Designing an antibody against a fungal RlpA-like barrel

The target is an RlpA-like double-psi beta-barrel domain-containing protein from Agaricomycetes, possibly just one domain of it.

Target sequence: MYALNAFFLFFVSMLVSGYAAPIRGGTGEATYYATGLGACGGVSHNTDFIVAVSLPIFNGFPGAGKNSNKNPICGKKLTAHYQGKDVTVTVVDSCPGCAKNDIDLSPSAFEKLAPLGKGRLSGVKWTLG

Starting antibody Fv: VH: EVQLVESGGGLVQPKGSLKLSCAASGFFFRYQEMNWVRQAPGKGLEWVARIEKKARLSVTYYADSVKDRFTISRDDSQSMLYLQMNNLKTEDTAMYYCVRVVPYYWGQGTSVTVSS VL: DIQMTQSPASLSASVGETVTITCRASGNVFGLLAWFQQKQGKSPQLLVYNANNLGDGVPSRFSGSGSGTQYSLKINSLQPEDFGSYYCQHSFKLPSTFGGGTKLEIK

Structure prediction before any mutation:
């Protein structure tokens, strides 16, 4: 029976995914919103450097449970890149209407990437970690 | 240049209806949260209604004084915000402002008078 | 619901004076508070957001402060164009209520 080898391959796959693969990330659209009480339980201001991520990212994060305030993604750093500019933000919220890889930034964080008048940025690459 | 232009105000009898419009330009309306705020003659400001952007599921909220009578809505393809006002009362007499929440921007207002 | 109590309701001051307008919230609004100026016959305009951040193009003689339930707008060295009404508004939760307003008259 190949059960021991299957278990070994499962561990190697998890280790390779955790060590060799890029830290969780994606490419999507970035917008901004009026911040306040977030899914992580804290209150954020438009001048903070924070982000709301999609429900697939928020609820799918390893260790996520029923209490959104205790989601392990809460407090994680996310770095967004757009046309040679970067901003590092803290995950504090979820965005129920966002596509999987879209992010909703605080206005000050968005402004590090582009003027607010742009409204939406396409091709924003981001990583968690 | 950012503009918010309200229209649709006027004189209406009690229990009547009006639909206010707000035409947005100079920014991408579909990505913005929006409010209606009113000001009765000689009085202060009163928040009336809010609509979230599509990424926040376009959820709507109402002040208790207008709940079940007023409906806020949006047409993102036309960059329009609306306020359907039904069963109007004299206390609804006010200047009605369309307001973008972030960054804050106020339209010029449209006047609604509810009088017999 | 959070109620905003704004004081004073009216205020007279001379050009060059410093005035302070206050708003008290019936519950913590966590600094999610804006100040607006409304000149006679005009729509309101943003002065301060998030308690202490000046809006674009707002003169530095305006400043906001406060936290929790207590917030203030200070106007240093009053100018003739500062005449008008001032309102605070919280945005912590809905309803997003305004203070009752302060009418500033220049002596």
């Amino acid at each position: 029976m190949y059960a021991l080898n299957a278990f070994f391959l499962f561990f190697v796959s998890m280790l390779v995914s955790g060590y060799a693969a890029p830290i969780r990330g994606g490419t999507g659209e970035a917008t901004y919103y009026a911040t306040g009480l977030g899914a992580c339980g804290g209150v954020s201001h438009n001048t903070d450097f924070i982000v709301a991520v999609s429900l697939p990212i928020f609820n799918g994060f390893p260790g996520a449970g029923k209490n959104s305030n205790k989601n392990p993604i809460c407090g994680k750093k996310l770095t967004a890149h757009y046309q040679g500019k970067d901003v590092t933000v803290t995950v504090v919220d979820s965005c129920p209407g966002c596509a999987k890889n879209d992010i909703d930034l605080s206005p000050s964080a968005f402004e590090k990437l582009a003027p607010l008048g742009k409204g939406r940025l396409s091709g924003v690459k981001w990583t968690l970690g | 240049e950012v503009q918010l232009v309200e229209s649709g105000g006027g004189l209406v009898q009690p229990k009547g209806s009006l639909k206010l419009s707000c035409a947005a330009s100079g920014f991408f309306f579909r990505y913005q949260e929006m409010n209606w705020v009113r000001q009765a003659p000689g009085k202060g400001l009163e928040w009336v209604a809010r609509i979230e952007k599509k990424a926040r599921l376009s959820v709507t909220y109402y002040a208790d004084s207008v709940k079940d009578r007023f409906t806020i809505s949006r047409d993102d393809s036309q960059s329009m915000l609306y306020l359907q006002m039904n069963n109007l009362k004299t206390e609804d007499t006010a200047m009605y402002y369309c307001v973008r929440v972030v960054p804050y921007y106020w339209g010029q207002g449209t006047s609604v008078t509810v009088s017999s | 619901d959070i109620q905003m109590t704004q004081s004073p309701a009216s205020l007279s001051a001379s050009v060059g004076e410093t005035v302070t307008i206050t708003c008290r919230a019936s519950g913590n609004v966590f600094g999610l508070l804006a100040w607006f100026q409304q000149k006679q016959g005009k729509s309101p305009q943003l002065l301060v957001y998030n308690a202490n951040n000046l809006g674009d193009g707002v003169p530095s003689r305006f400043s906001g402060s406060g936290s929790g339930t207590q917030y203030s707008l200070k106007i240093n060295s009053l100018q003739p164009e500062d005449f008008g009404s001032y309102y605070c508004q919280h945005s912590f939760k809905l309803p997003s209520t305004f203070g009752g307003g302060t009418k500033l008259e220049i002596k």

The site spans the target's T31–A34, V43–T47 and D93–C98 stretches, along with D104, P107 and L116–R120. The prefixes H: and L: mark the antibody's heavy and light chains, each numbered sequentially; unprefixed residues belong to the target. Each candidate is built on the incumbent, the best design so far, and compared with it. Nothing here is measured: every structure and every effect on binding is computed.

1. Does H:R30→Y with L:L32→F improve binding? No, the prediction is a large regression. The tyrosine removes a positive charge close to R120, which sounds attractive, while the phenylalanine replaces a leucine resting against V43 and H45. A rigid ring may fit poorly there, but with no reliable model of the complex, we cannot tell which mutation is responsible.

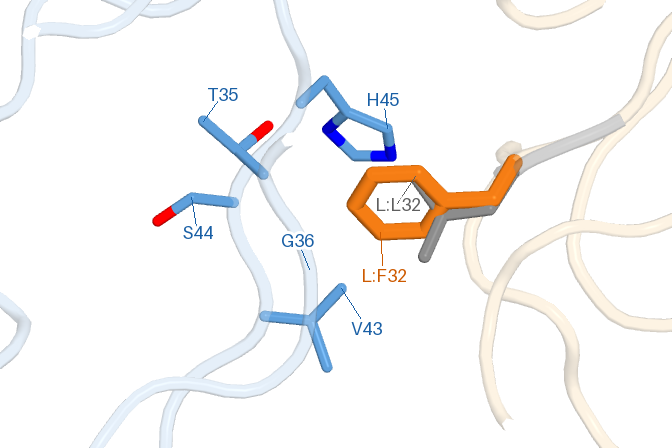
L:L32→F near V43 and H45, with the old side chain gray, the new one orange and target residues blue. In every panel, a dashed line is a polar contact in that particular model; some don't hold up in repeat predictions, and the text doesn't count them.

2. Will H:Q32→P, H:A55→P, H:R56→K and L:L32→H make binding worse? Yes, it is predicted to be much worse. In the incumbent, H:Q32 hydrogen-bonds to Y32, H:A55 forms a backbone hydrogen bond with G97, and H:R56 makes salt bridges to D93 and D104. Lysine keeps the charge, but prolines restrict the backbone and lack its NH donor, so they may distort both loops. The contact with V43 and H45 changes too, and no dependable pose emerges.

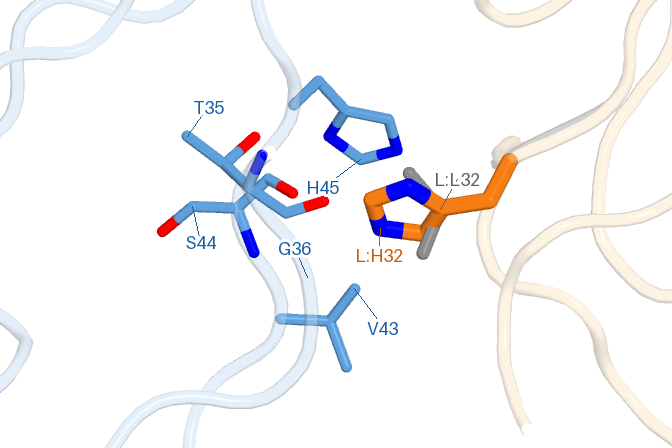
L:L32→H near V43 and H45, with the candidate laid onto the incumbent's pose.

3. Is H:E33→I with H:R50→S a good idea or a bad one? A bad one, as modelled binding drops sharply. H:E33 lies against Y33, whereas H:R50 only grazes A34. The candidate cannot be placed with confidence; perhaps these charged residues help shape the antibody's own surface.

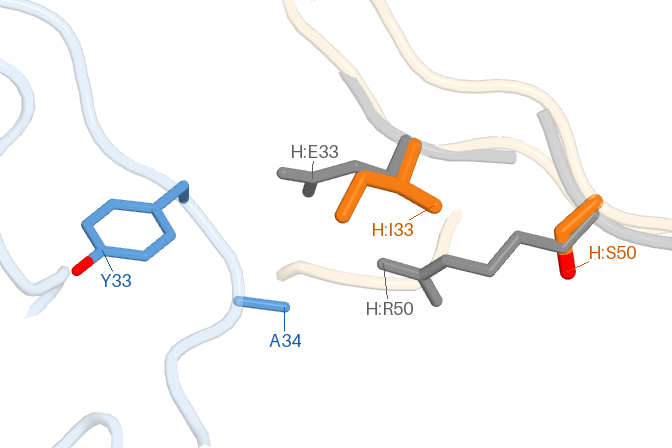
H:E33→I and H:R50→S beside Y33 and A34, overlaid on the incumbent's pose.

4. How does a candidate with H:Y31→W, H:L57→H, H:V102→W and H:P103→T compare with the incumbent? Its predicted affinity falls far short. H:Y31 normally hydrogen-bonds to R120, H:L57 covers P96 and G97, H:V102 nestles against Y32, A34 and P107, and H:P103 meets L116. Tryptophan lacks tyrosine's hydroxyl and is far bigger than valine, so lost bonding and crowding are both plausible, though the new pose is too uncertain to check.

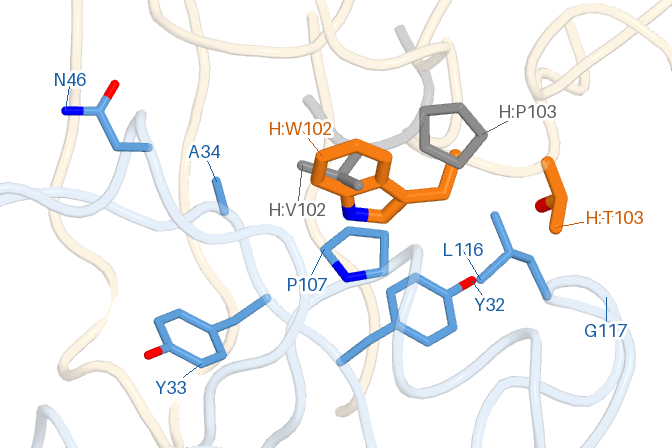
H:V102→W and H:P103→T near Y32, A34, P107 and L116.

5. Does H:V101→F with L:F30→Y help or hurt? It hurts, according to the prediction. H:V101 only brushes A34, while L:F30 sits on V43 and hydrogen-bonds through its backbone to H45. The added ring or hydroxyl may be hard to accommodate, but no trustworthy pose shows which.

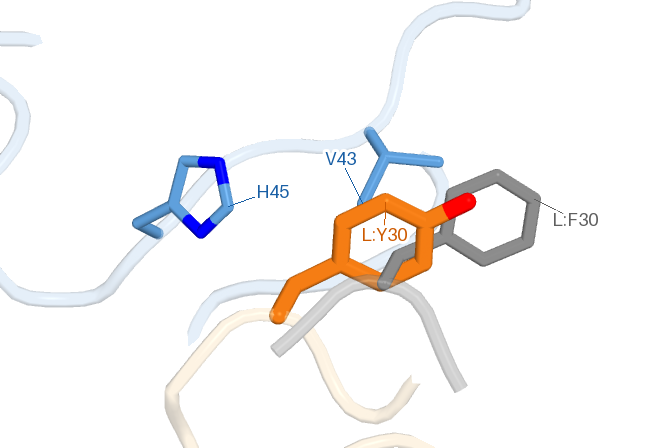
L:F30→Y beside V43 and H45.

6. What is the likely effect of H:R30→K with H:R56→W? A large predicted gain in binding. H:K30, though still positive, has no steady target contact, which may ease repulsion from R120. H:W56 gives up arginine's salt bridges to D93 and D104, yet keeps the contact with Y33, adds C95 and P96, and hydrogen-bonds to D104. Tryptophan plausibly suits this spot because it offers a broad nonpolar face together with an NH donor. Neither mutation is tested alone, and both pass into the new incumbent.

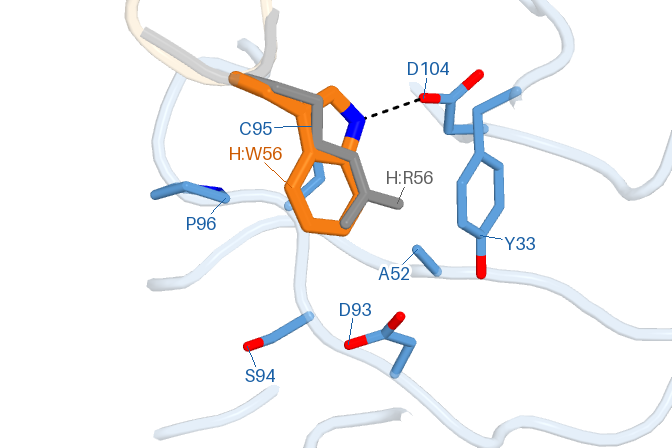
H:R56→W among Y33, D93, C95, P96 and D104.

7. Is H:E33→D with L:N53→E an improvement? No, it is a computed regression. In the incumbent, H:E33 hydrogen-bonds to the backbone of A34; aspartate, one carbon shorter, makes only glancing contact. L:E53 sits more closely against T47 than asparagine does, but that apparently cannot compensate. Keeping a charge does not guarantee keeping its reach.

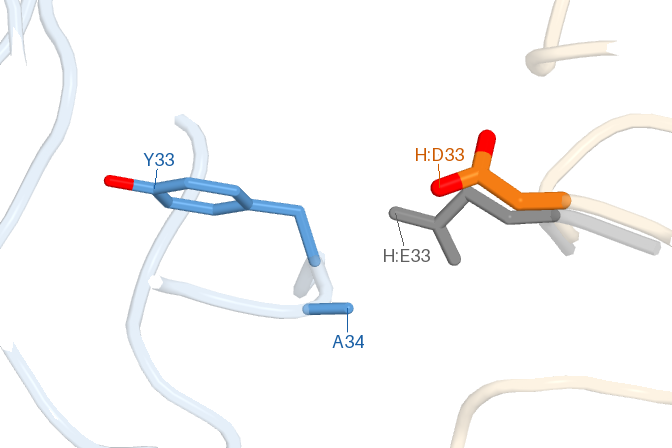
H:E33→D beside Y33 and A34.

8. Will H:K53→L, H:W56→N, H:L57→Y and H:V102→M weaken binding? Yes, greatly, in the prediction. Leucine cannot reproduce H:K53's salt bridge to D104 or its hydrogen bond to the Y32 backbone, and asparagine lacks tryptophan's broad face. The side chains meeting P96 and A34 also grow. Any of these could explain why the complex has no convincing pose.

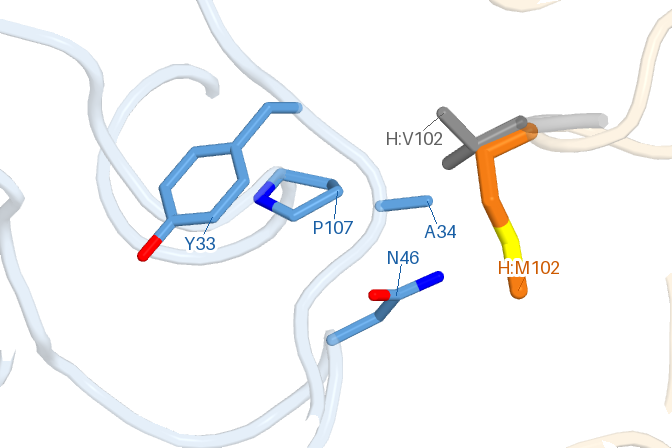
H:V102→M near A34 and P107, overlaid on the incumbent's pose.

9. H:K53→H and L:F92→D: good idea or bad? Bad, with a steep fall in expected binding. Histidine is shorter than lysine and mostly neutral, so it probably serves D104 poorly. Aspartate meanwhile brings a charge to where L:F92 skims the nonpolar L37 and V43. Both explanations are inferences, since the pose is unresolved.

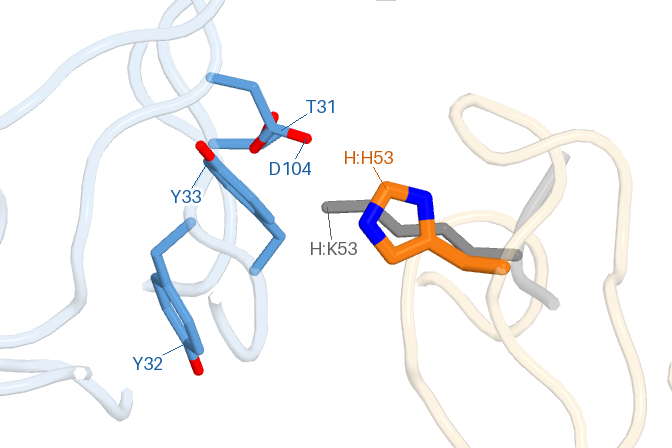
H:K53→H near Y32, Y33 and D104.

10. Where does L:L32→N with L:F92→H stand against the incumbent? It falls short in predicted affinity. L:H92 sits closer against V43, and H:W56 gains contact with D93. However, L:N32 only grazes H45 and N46, where leucine covered V43 and H45. L:N50 also loses its packing against H45, and H:L57 against G97. The pattern suggests that the V43–H45 patch prefers nonpolar cover.

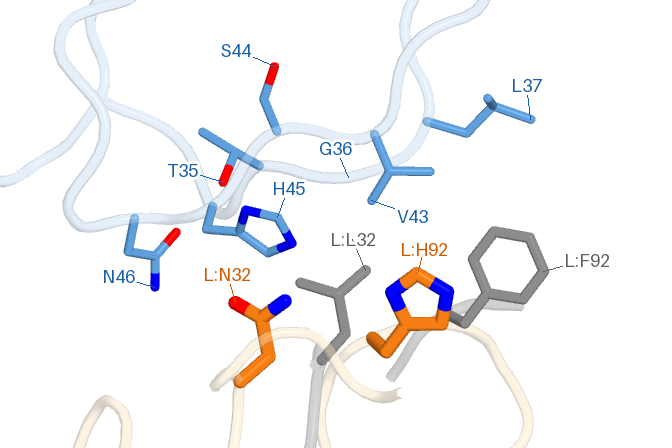
L:L32→N and L:F92→H near L37, V43, H45 and N46.

11. Do H:F28→Y, H:P103→G, L:N53→Y and L:S91→T help or hurt? Together they help modelled binding. H:Y28 keeps a ring against K118, and L:Y53 rests on T47, which asparagine hardly reached. L:N50 gains a hydrogen bond to T47, and H:E33 packs against A34. These gains may outweigh two losses: H:G103 gives up L116, and H:V102 leaves P107. L:T91, like the serine, makes no lasting contact. No single mutation can take the credit, and all four join the incumbent.

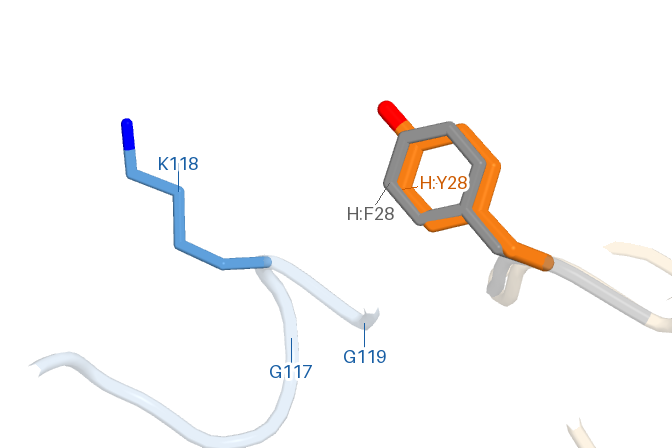
H:F28→Y beside G117, K118 and G119.

12. What should we expect from H:A55→Y, H:L57→Q, L:G31→A and L:L32→I? A large predicted loss in binding. H:Y55 keeps the backbone bond to G97, hydrogen-bonds to E29 and touches T31, C95 and C98, while H:V102 regains P107. But H:Q57 loses G97, L:I32 loses V43, and H:E33 no longer packs against A34. L:A31 brushes H45 much as glycine does. The new contacts seem a poor exchange for the leucines' coverage.

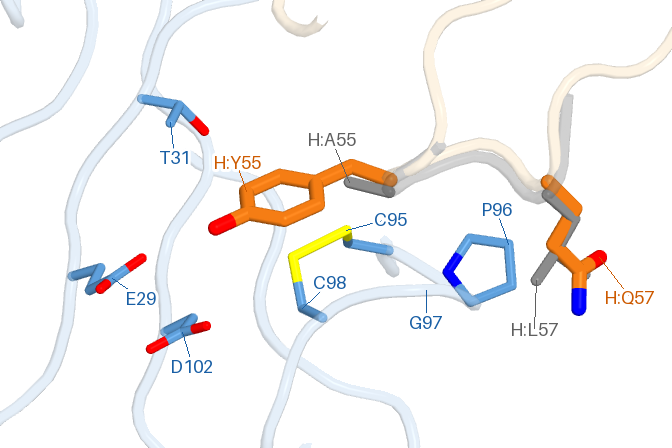
H:A55→Y and H:L57→Q near E29, T31 and C95–C98.

13. Do H:R50→K, H:K53→R, H:A55→L and L:G31→A improve matters? No, the computed regression is large. H:R53 keeps all of lysine's contacts, H:L55 adds packing against T31, G97 and C98, and L:A31 still grazes H45. H:K50 loses a faint contact with A34. Elsewhere, packing is lost between H:E33 and A34 and between H:W56 and A52, as is the L:N50 bond to T47. Extra bulk may shift the fit, though these contacts do not fully explain so large a drop.

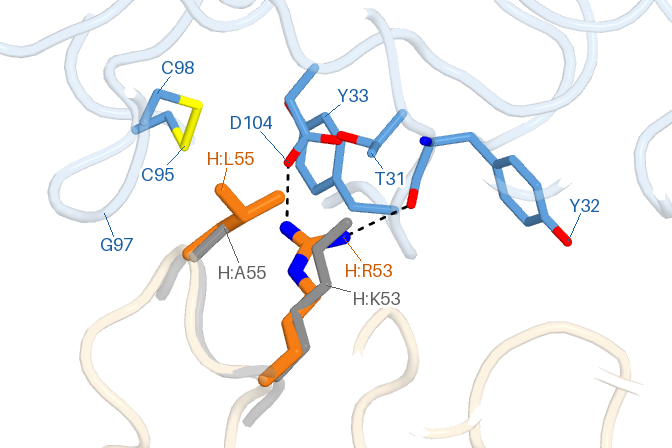
H:A55→L and H:K53→R near T31, Y32, G97, C98 and D104.

14. Will H:Y31→D, H:L57→A, H:V102→I and L:F92→I make binding worse? Yes, far worse by prediction. H:D31 forms a salt bridge with R120, H:I102 adds Y33 and P107, L:I92 keeps V43, and H:Y28 reaches G119. Against that, tyrosine's packing on T31 and R120 disappears, H:A57 lets go of P96 and G97, H:Q32 loses its packing on Y32, and H:K30 sits near the like-charged R120. A salt bridge apparently cannot repay so much lost surface.

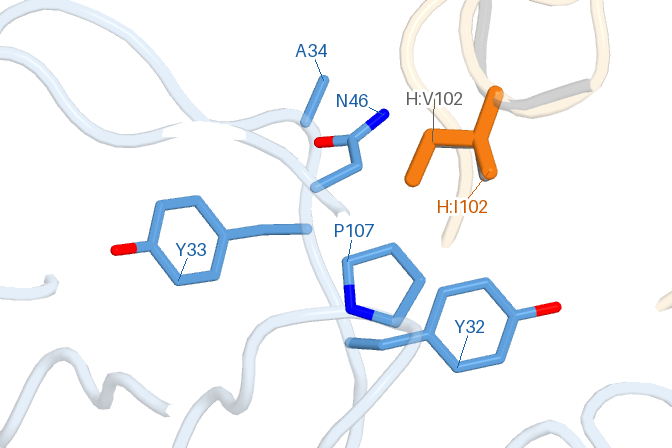
H:V102→I among Y32, Y33, A34 and P107.

15. Is H:K53→V with H:A55→G a good idea? No, expected binding drops steeply. Valine can make neither of lysine's polar links, to D104 and the Y32 backbone. Glycine could still bond to G97, but may loosen the loop. The model finds no secure placement to tell these effects apart.

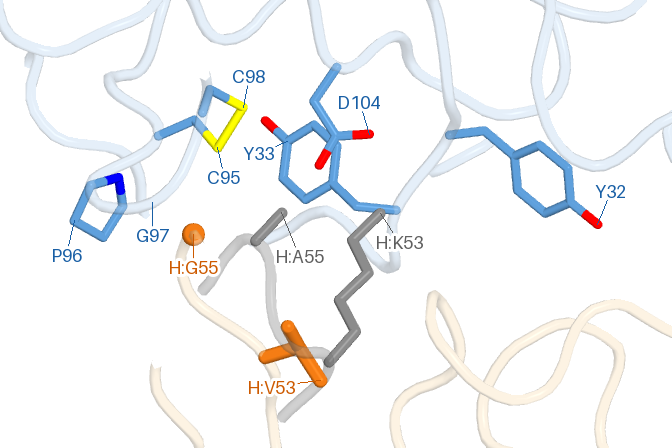
H:K53→V and H:A55→G near Y32, G97 and D104, overlaid on the incumbent's pose.

16. How does the candidate with H:Y31→L, H:E33→T, H:K53→I and L:Y53→H compare? It falls far below the incumbent in predicted affinity. Leucine and isoleucine cannot make the side-chain bonds to R120, Y32 and D104, threonine is probably too short for the A34 backbone, and histidine offers T47 a smaller ring. With no reliable pose, these remain likely causes only.

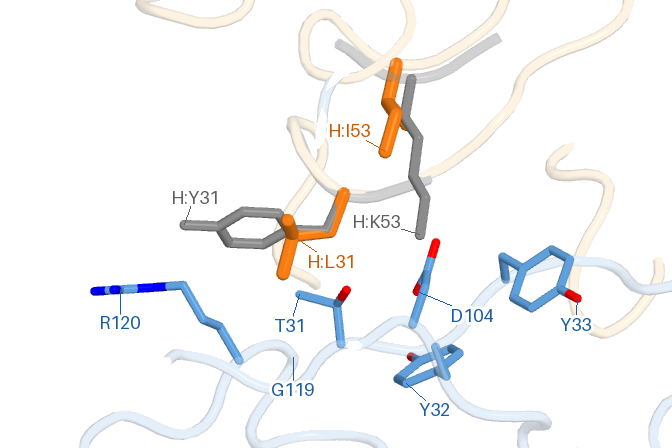
H:Y31→L and H:K53→I near T31, Y32, D104 and R120, overlaid on the incumbent's pose.

The best design is candidate 11, which carries H:F28→Y, H:R30→K, H:R56→W, H:P103→G, L:N53→Y and L:S91→T. It has a confidently modelled interface and is predicted to bind far better than the start.

Final sequence: VH: EVQLVESGGGLVQPKGSLKLSCAASGFYFKYQEMNWVRQAPGKGLEWVARIEKKAWLSVTYYADSVKDRFTISRDDSQSMLYLQMNNLKTEDTAMYYCVRVVGYYWGQGTSVTVSS VL: DIQMTQSPASLSASVGETVTITCRASGNVFGLLAWFQQKQGKSPQLLVYNANYLGDGVPSRFSGSGSGTQYSLKINSLQPEDFGSYYCQHTFKLPSTFGGGTKLEIK

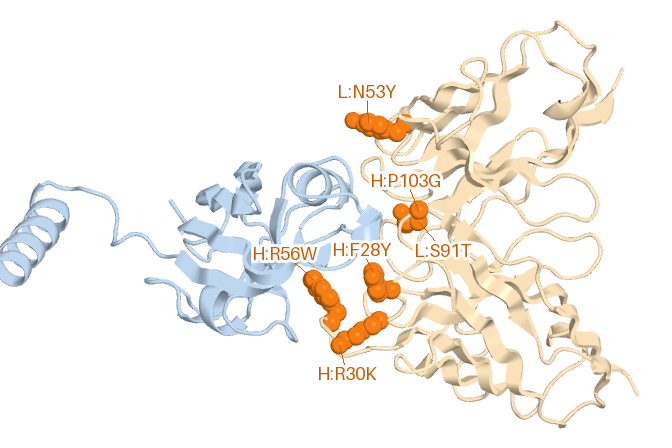
The final complex, with the target pale blue, the antibody pale orange and side chains that differ from the start as orange spheres.

So what does this target want? Since every candidate combines mutations, preferences at single positions are inferences. At the centre, the predictions favor H:K53 reaching D104 and the Y32 backbone, and H:W56 covering Y33, A52, C95 and P96 while hydrogen-bonding to D104. Beside them, they favor a small H:A55 bonded to G97 and a nonpolar H:L57 over P96 and G97.

Around that centre, the favored design uses tyrosines at H:Y28, H:Y31 and L:Y53 to meet K118, R120 and T47. H:Q32, H:E33 and L:N50 supply hydrogen bonds to Y32, A34 and T47, while a compact H:V102 sits against Y32 and A34. L:F30, L:L32 and L:F92 give V43 nonpolar cover, with the first two also engaging H45.

The predictions argue against removing the charge at H:K53, shortening H:E33, enlarging H:A55, replacing either interface leucine, or crowding R120 with positive charge. Above all, they disfavor buying a new contact at the cost of several that already fit.